Designing an antibody against a YlxR domain-containing protein

How does an antibody grip a surface crowded with arginine and lysine? These side chains end in positive charges but have long, greasy stems, so they can pair with acids, donate hydrogen bonds or lie against nonpolar groups. That is the problem posed by this site on a YlxR domain-containing protein from Mogibacterium. All structures and binding outcomes here are computed predictions, and none was measured.

The target sequence is: MALNENREPMRRCIGCRSSHPKGEMFRFTCQGMEIHEDITGNDEGRGVYLCKSKSCIEYARKNRAFNRAYKRAIDDKCLSELLGKMLEKTRR

The starting antibody Fv is: VH: QVQLKESGPGLVQPSQTLSLTCTVSGFSLTSYDVNWVRQATGRGLEWMGGVDVVGITDYNSALKSRLTITRDTSKSQVFLKMHSLQSEDTATYYCARADIDIDTLHYYNDAWGQGTTVTVSS VL: DIQMTQSPASLSASLGETVTIECRASEDIDGDLAWYQQKPGKSPQLLIYNADTLYTGVPSRFSGSGSGTQYSLKINSLQSEDVASYFCQHSFPYIITFGGGTKLELK

This is the structural model for those sequences.
């Protein structure tokens, strides 16, 4: 057995739609019409993942990735505030 | 029992505006995207555009200048308007429901209408 | 601006043969590809998504494979009901591009 290059599970980013180790990405869950960041990775529900990069966050915004992934309208204020926080985290 | 059904005129004159209606049942327009795809006789499939679960549209760049897609969620209807018709717009027009797999994020059309044939001739 | 190229444009095959249809993307699409079957006079139907995942109810004689820019649809043990046109499809993110199609006939 070769050294494990993929010990951590891979997930597709909802922005760039490329696979990355899930620990390298933000994780989100959806309750009703609200999206929340799952900082600990322990929230219930199906998670979606987004690279910690400005381009992926902007792609997800432009392409309404959360709305399409969860097949529902998302509260616009909630989403705008969430993506703003994610962008701030990537500027460090 | 997901169903989509296209309706509209079968014959249209050049330079006129095409208006088609897609009536859906068995699902909500607030839960699935709907796409318009056309196919000229003996030819391939051409994606025209679509409308998402929140009512925002995307269009084929080649058609964008003359194409408008709208919807009425309370009537379960999606509408297509296309201006300045020419003979090359003669085709069968389909509406299709699109789904996305949340795990892989693949976007695909898993249910299609029967299609409606539109002929553009003088 | 991604282009999808299918080959061959048409083919004839006998019952029981294995048929392979190719789809090439102009750039790496990371398996983001679906296959549709369109029988004569009918609307398209989804066969395969995610490059290799059979849609519900699709016979197991159909399979998909590929990665990067090269993808294939394979039909094992061709049946008469498999006479159809086949289309590959990519989307990114939600702009859809179809391949030109492959017409399959019985010989």
């Amino acid at each position: 057995m070769a050294l494990n290059e993929n010990r951590e599970p891979m997930r597709r980013c909802i922005g760039c739609r490329s696979s990355h180790p899930k620990g390298e990405m933000f994780r989100f869950t959806c309750q009703g019409m609200e999206i929340h960041e799952d900082i600990t990775g322990n929230d219930e529900g199906r998670g979606v993942y987004l690279c910690k990069s400005k381009s992926c966050i902007e792609y997800a915004r432009k392409n309404r990735a959360f709305n399409r992934a969860y097949k529902r309208a998302i509260d616009d204020k909630c989403l705008s505030e969430l993506l703003g926080k994610m962008l701030e985290k990537t500027r460090r | 029992q997901v169903q989509l059904k296209e309706s509209g005129p079968g014959l249209v004159q050049p330079s006129q505006t095409l208006s088609l209606t897609c009536t859906v049942s068995g699902f909500s327009l607030t839960s699935y995207d709907v796409n318009w795809v056309r196919q000229a006789t003996g030819r391939g499939l051409e994606w025209m555009g679509g409308v998402d679960v929140v009512g925002i549209t995307d269009y084929n760049s080649a058609l964008k200048s003359r194409l408008t897609i709208t919807r009425d969620t309370s009537k379960s209807q999606v509408f297509l308007k296309m201006h300045s018709l020419q003979s090359e717009d003669t085709a069968t027009y389909y509406c299709a429901r699109a789904d996305i797999d949340i795990d892989t994020l693949h976007y695909y059309n898993d249910a299609w209408g029967q299609g409606t044939t539109v002929t553009v001739s003088s | 601006d991604i282009q999808m190229t299918q080959s061959p444009a048409s083919l004839s095959a006998s019952l029981g043969e294995t048929v392979t249809i190719e789809c090439r993307a102009s750039e790496d699409i990371d398996g983001d590809l679906a296959w549709y079957q369109q029988k004569p006079g009918k609307s398209p139907q989804l066969l395969i998504y995610n490059a290799d995942t059979l849609y519900t109810g699709v016979p197991s004689r159909f399979s998909g494979s590929g990665s990067g820019t090269q993808y294939s649809l394979k039909i094992n043990s061709l049946q008469s009901e498999d006479v159809a046109s086949y289309f590959c499809q990519h989307s990114f993110p939600y702009i859809i591009t179809f391949g030109g199609g492959t017409k399959l006939e019985l010989k």

Numbering runs sequentially along each chain. Antibody residues are marked heavy or light, and unmarked residues belong to the target. Each variant is built on and compared with the working design, the best one so far.

How is heavy Y32Q expected to affect binding? It is likely to impair it severely. The CDR-H1 tyrosine rests against K71, whereas the glutamine variant yields no reliable bound structure. The ring may support the lysine's stem or the loop itself. The tyrosine stays.

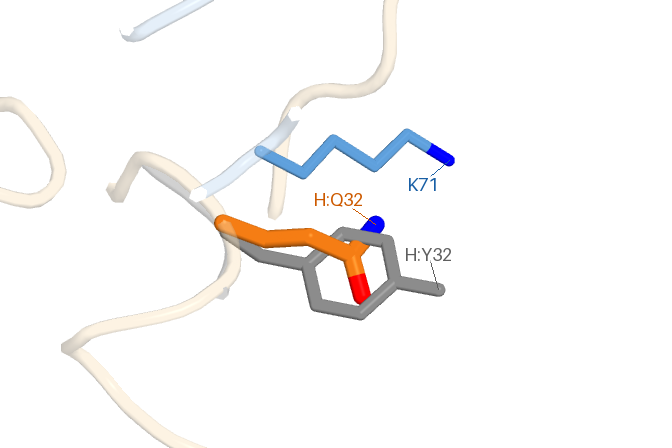
Heavy Y32Q near K71, overlaid on the earlier design's pose, with the old side chain gray, the new one orange and target residues blue. In every panel, a dashed line is a polar contact in that particular model; only those that persist from model to model count as bonds in the text.

Would heavy I56V, heavy T57S and light P93R together loosen the antibody's hold? Probably not; the predicted hold tightens. In CDR-H2, heavy 56 still touches R64, and heavy 57 makes no lasting contact either way. In CDR-L3, the proline's contact with N63 and backbone hydrogen bond to R17 give way to an arginine that lies against Y59 and bonds to it through the backbone. No single mutation can be credited, and all three enter the working design.

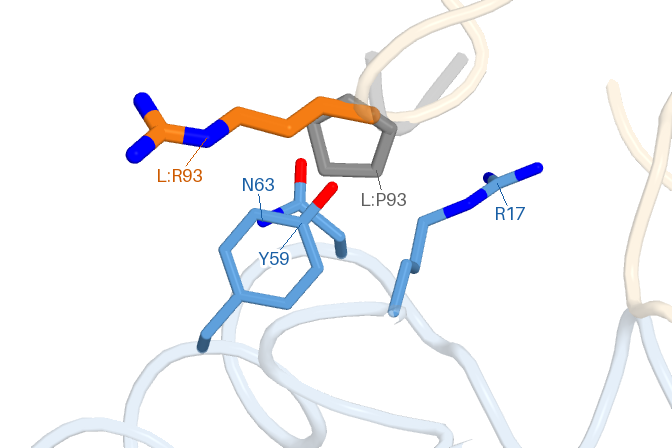
Light P93R with R17, Y59 and N63.

What does heavy V56G do to predicted affinity? It raises it. Valine sits against R64, which glycine hardly reaches. Lost contact does not explain a gain, but glycine may let CDR-H2 bend more comfortably. It is carried forward.

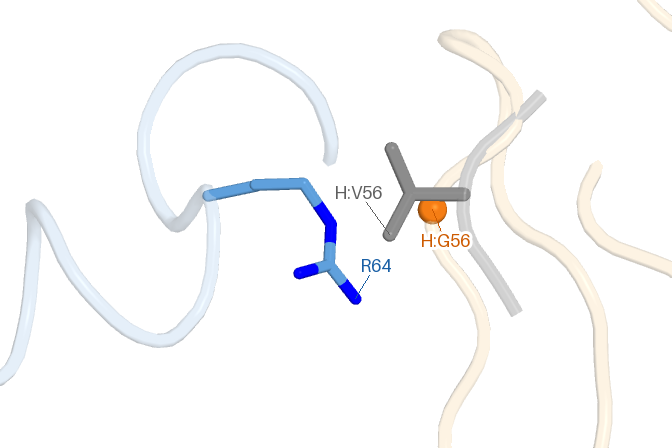
Heavy V56G beside R64.

Does light S91D reduce predicted binding? No, it increases it. The CDR-L3 serine makes a backbone hydrogen bond to R17, while aspartate forms a salt bridge with it. That charge pairing plausibly outweighs the contacts lost by light F92 and heavy V53. The aspartate joins the working design.

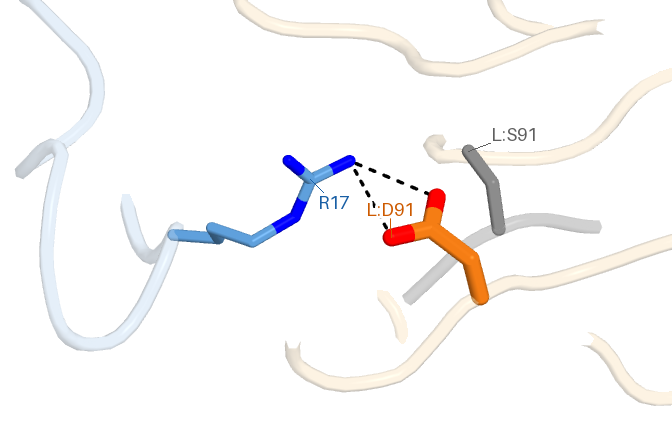
Light S91D beside R17.

Is binding compromised by heavy I100W? Yes, badly, according to the prediction. The CDR-H3 isoleucine nestles against helical A69. Tryptophan instead lies along R68 and K71 and hydrogen-bonds to both, while heavy D33 stops packing against R68 and light Y94 leaves A65. The large ring may disturb its neighbours' fit, so isoleucine remains.

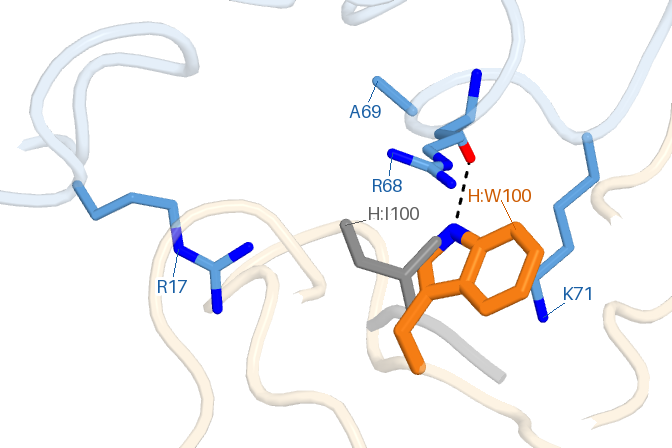
Heavy I100W among R17, R68, A69 and K71.

Does heavy L105K retain, exceed or fall short of the working design's predicted binding? It falls far short. This CDR-H3 leucine covers R12 and I14 and makes a backbone hydrogen bond to R17. With lysine, no dependable pose emerges. A positive charge probably suits neither the nonpolar I14 nor the nearby arginines, and the mutation is dropped.

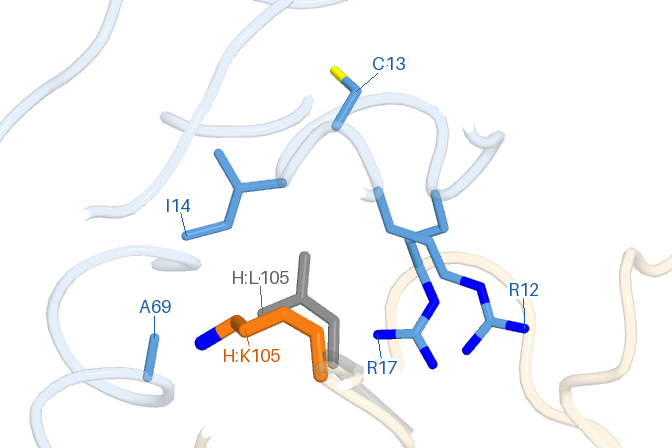
Heavy L105K overlaid on the earlier design's pose, near R12, I14 and R17.

What is the expected outcome of heavy S31D? Binding is likely much weaker. Serine and aspartate alike only graze K71 from CDR-H1, so the acid earns no salt bridge. Contacts with R68, A69 and A65 slip elsewhere, but the local picture does not explain so large a loss. Serine is kept.

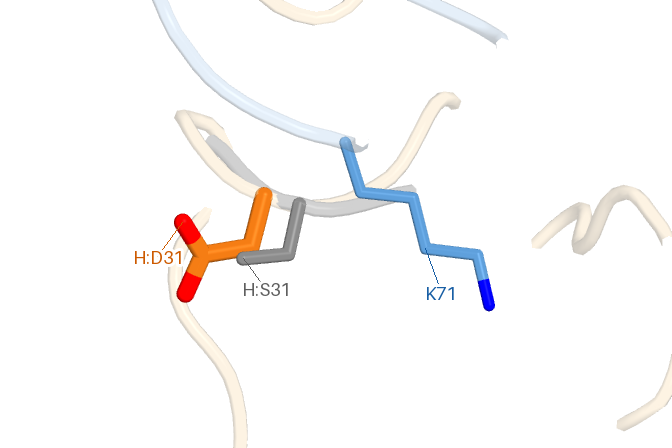
Heavy S31D near K71.

Would heavy D33W, heavy D52W and light D32W compromise the hold? Yes, they likely weaken it. The aspartates form salt bridges with R68, R64 and R17, respectively. Heavy W33 scarcely meets R68, heavy W52 lies against R64 and R68, and light W32 covers R12 and R17, bonding to the latter's backbone. As a group, the rings seem a poor trade for charge pairing, and none is kept.

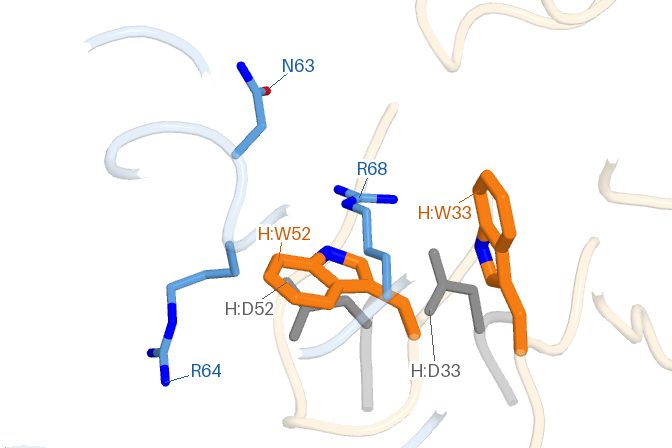
Heavy D33W and heavy D52W with N63, R64 and R68.

What happens to predicted affinity with heavy L105N? It drops sharply. Asparagine keeps the backbone bond to R17 and adds a hydrogen bond to R46, but gives up leucine's packing on R12 and I14. Heavy I102 also loses V48, A69 and Y70. Together with the lysine result, this suggests that a nonpolar side chain here seats the loop. Leucine stays.

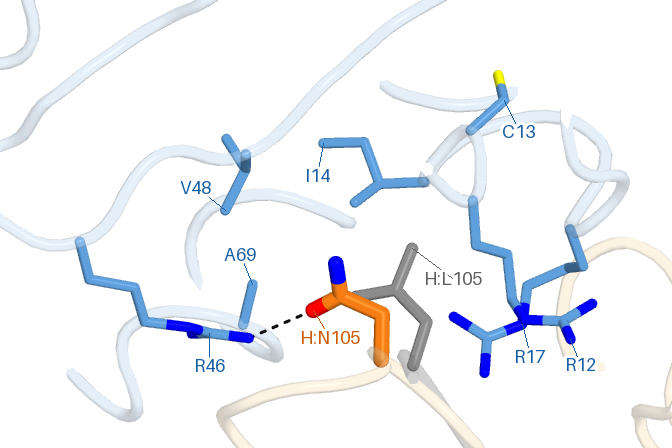
Heavy L105N with R12, I14, R17, R46, V48 and A69.

Does light D30F reduce binding? Yes, in the model it does. The CDR-L1 aspartate makes a salt bridge and a backbone hydrogen bond with R12, and hydrogen-bonds to S19. Phenylalanine merely brushes R12 and S18. Losing that polar network probably accounts for the decline, and aspartate is retained.

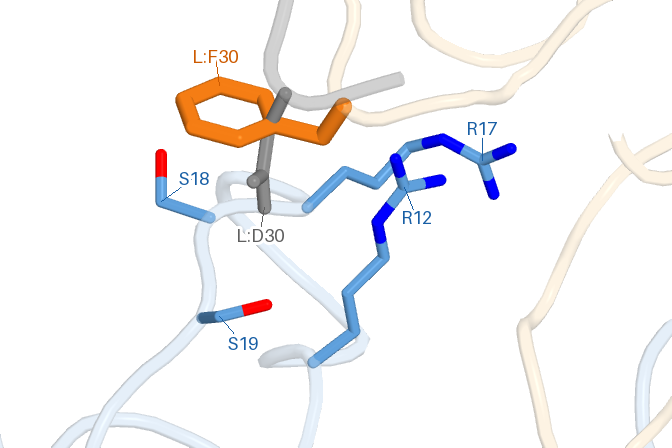
Light D30F with R12, R17, S18 and S19.

Does heavy G56D compromise binding? Yes, the predicted loss is large. Like glycine, aspartate hardly reaches R64, and it forms no salt bridge. Heavy V54 loses A73, and light Y94 loses A65. Since glycine also beats valine, the loop may prefer having no side chain here. Glycine stays.

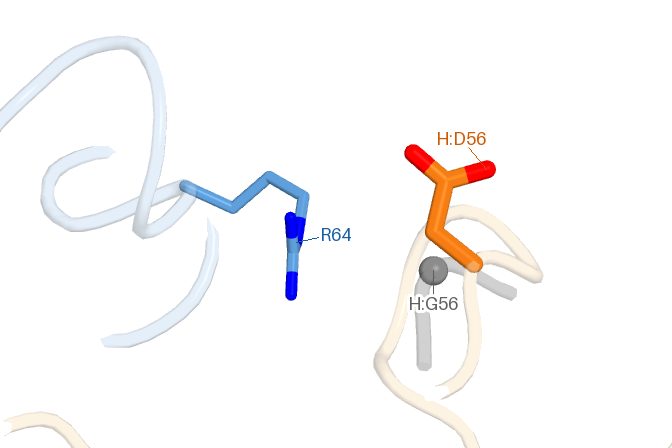
Heavy G56D beside R64.

Does heavy D33E match, surpass or trail the working design? It surpasses it in predicted binding. Both acids pair with R68 from CDR-H1, but with glutamate heavy D52 also bridges to R68, and heavy V53 and heavy I100 reach K71. The extra carbon may position R68 better among the acids. Glutamate is adopted.

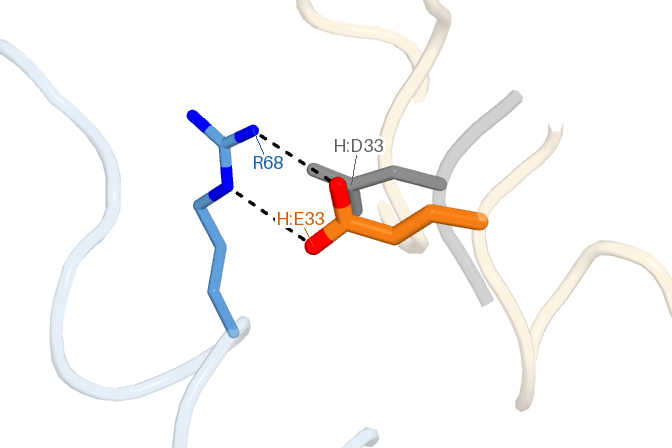
Heavy D33E beside R68.

How are heavy V53L, heavy S57L and light R93P expected to fare together? They likely impair binding. In CDR-H2, leucine at heavy 53 keeps valine's contacts with K71 and R72 but loses N67, and heavy 57 remains at the fringe of R64. Light 93 leaves Y59 and only skims R17. The cost cannot be assigned to one mutation, and the set is discarded.

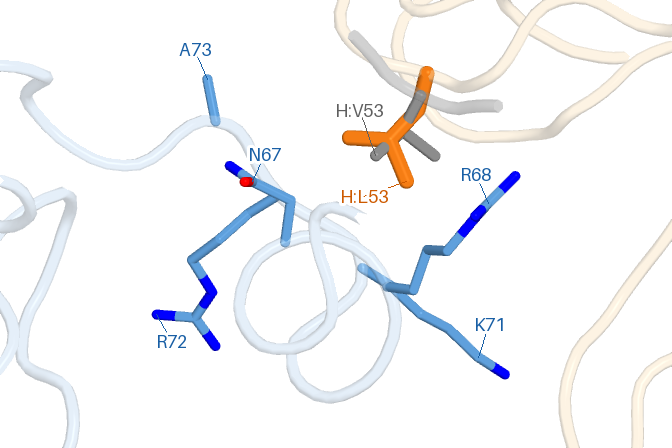
Heavy V53L with N67, R68, K71, R72 and A73.

Would heavy G56I, heavy D58S and light F92Y weaken the hold? Yes, they probably would. Isoleucine restores contact with R64, but serine forfeits the CDR-H2 aspartate's salt bridges to R64 and R68, and heavy D52 lets go of R68. Light 92 loses its faint touch on C16 and R17. Lost charge pairing and lost glycine flexibility could both contribute. The working design is unchanged.

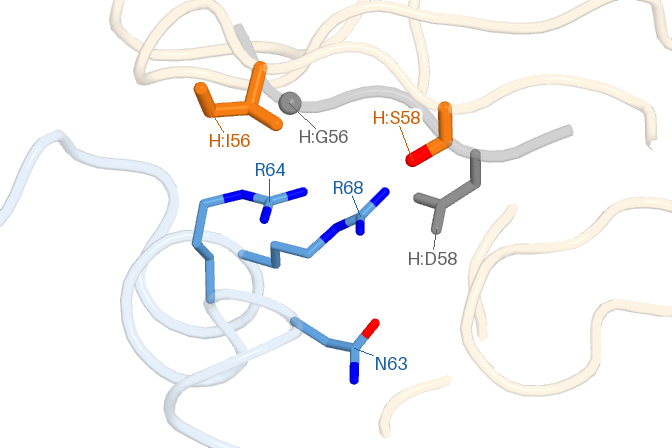
Heavy D58S and heavy G56I with N63, R64 and R68.

What does light Y94F do to predicted affinity? Nothing meaningful. The CDR-L3 tyrosine touches Y59, N63 and R68, while phenylalanine keeps only R68. The hydroxyl appears dispensable, but with no gain from removing it, tyrosine remains.

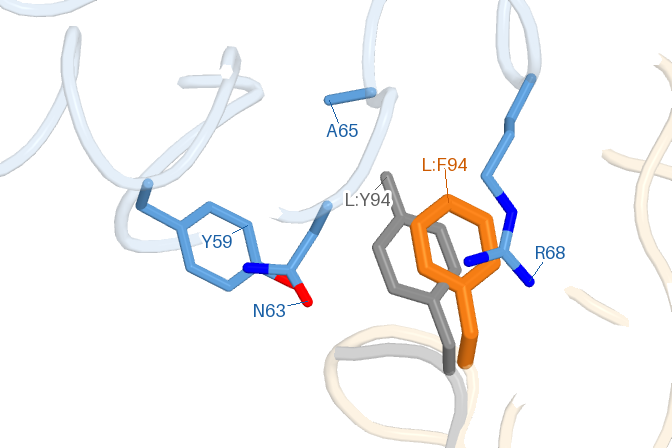
Light Y94F with Y59, N63, A65 and R68.

Do heavy Y32K, heavy D52N and light F92H reduce binding? Yes, the model shows a steep fall. Lysine puts a positive charge near K71 where the ring used to rest. Asparagine still touches R68 but lacks aspartate's salt bridges to R64 and R68, and histidine loses phenylalanine's slight contact with C16 and R17. Repulsion and lost pairing are both plausible causes, and the set is dropped.

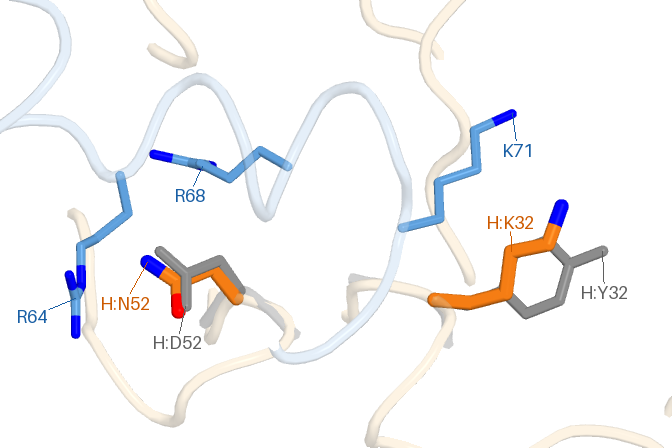
Heavy D52N and heavy Y32K with R64, R68 and K71.

Is binding compromised by heavy V53I, heavy T104D and light R93P? Yes, it is predicted to suffer greatly. Isoleucine keeps K71 and R72 but loses N67. The CDR-H3 aspartate preserves threonine's backbone bond to R12 without adding a salt bridge, and proline touches Y59 as arginine does. Elsewhere, heavy D52 loses its bridge to R68. These shifts do not single out a cause, and none of the mutations is kept.

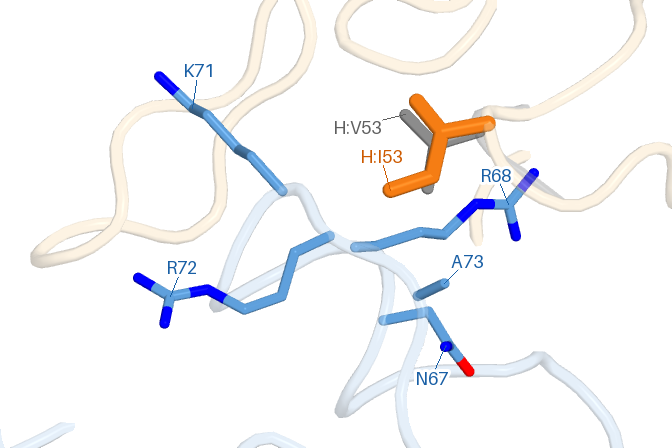
Heavy V53I with N67, R68, K71, R72 and A73.

Does light R93V retain, exceed or fall short of the working design's predicted binding? It retains it. Valine settles against N63, whereas arginine lies against Y59, so neither the charge nor that contact seems essential. Arginine stays.

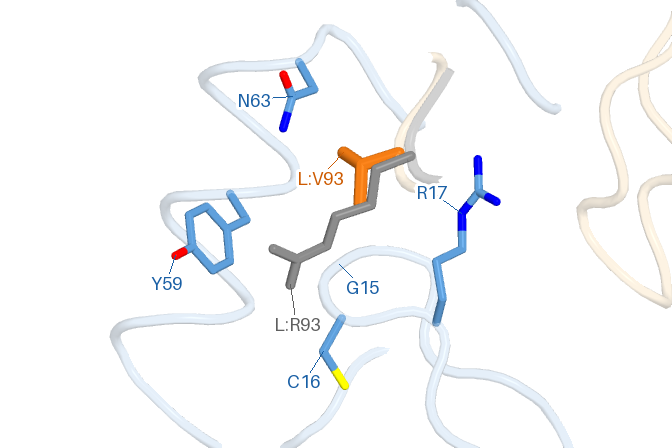
Light R93V with R17, Y59 and N63.

The best design overall is the variant that introduced heavy D33E. It also carries heavy I56G, heavy T57S, light S91D and light P93R relative to the start, and is predicted to bind far better, with a confidently modelled interface.

Its sequence is: VH: QVQLKESGPGLVQPSQTLSLTCTVSGFSLTSYEVNWVRQATGRGLEWMGGVDVVGGSDYNSALKSRLTITRDTSKSQVFLKMHSLQSEDTATYYCARADIDIDTLHYYNDAWGQGTTVTVSS VL: DIQMTQSPASLSASLGETVTIECRASEDIDGDLAWYQQKPGKSPQLLIYNADTLYTGVPSRFSGSGSGTQYSLKINSLQSEDVASYFCQHDFRYIITFGGGTKLELK

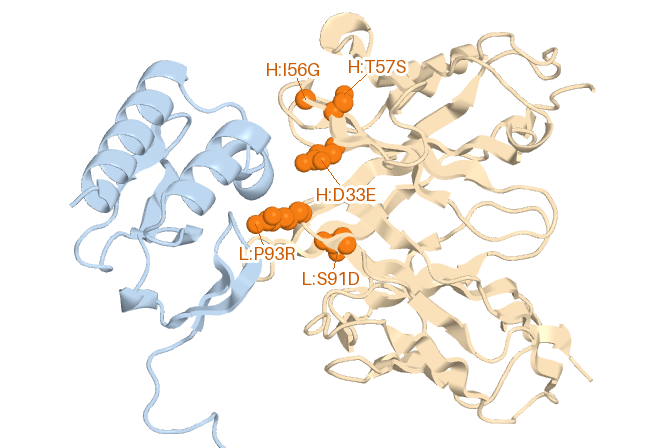
The final complex, with the target pale blue, the antibody pale orange and side chains that differ from the start as orange spheres.

So what does this target want from a binder? The predictions favor acids placed where they can pair with its positive charges: heavy E33, heavy D52 and heavy D58 around R68 and R64, light D91 at R17, and light D30 and light D32 at R12. Single mutations support heavy 33, light 91 and light 30, while the others were changed only in groups. Heavy D99 and heavy D103 pair with K71 and R46 but were never varied.

Among these charges, the predictions favor nonpolar side chains of fitting size: leucine at heavy 105 against I14, isoleucine at heavy 100 against A69, and the tyrosine ring at heavy 32 beside K71. Heavy V53, heavy V54 and heavy I102 add packing that was not tested alone. Glycine does best at heavy 56, while light 93 accepts arginine or valine and light 94 tyrosine or phenylalanine.

The predictions weigh against replacing paired acids with aromatic rings, putting tryptophan at heavy 100, and using polar or positive side chains at heavy 32 or heavy 105. They also disfavor aspartate at heavy 31 or heavy 56, where it finds no partner: even on so positive a surface, an acid seems to help only when it is well placed.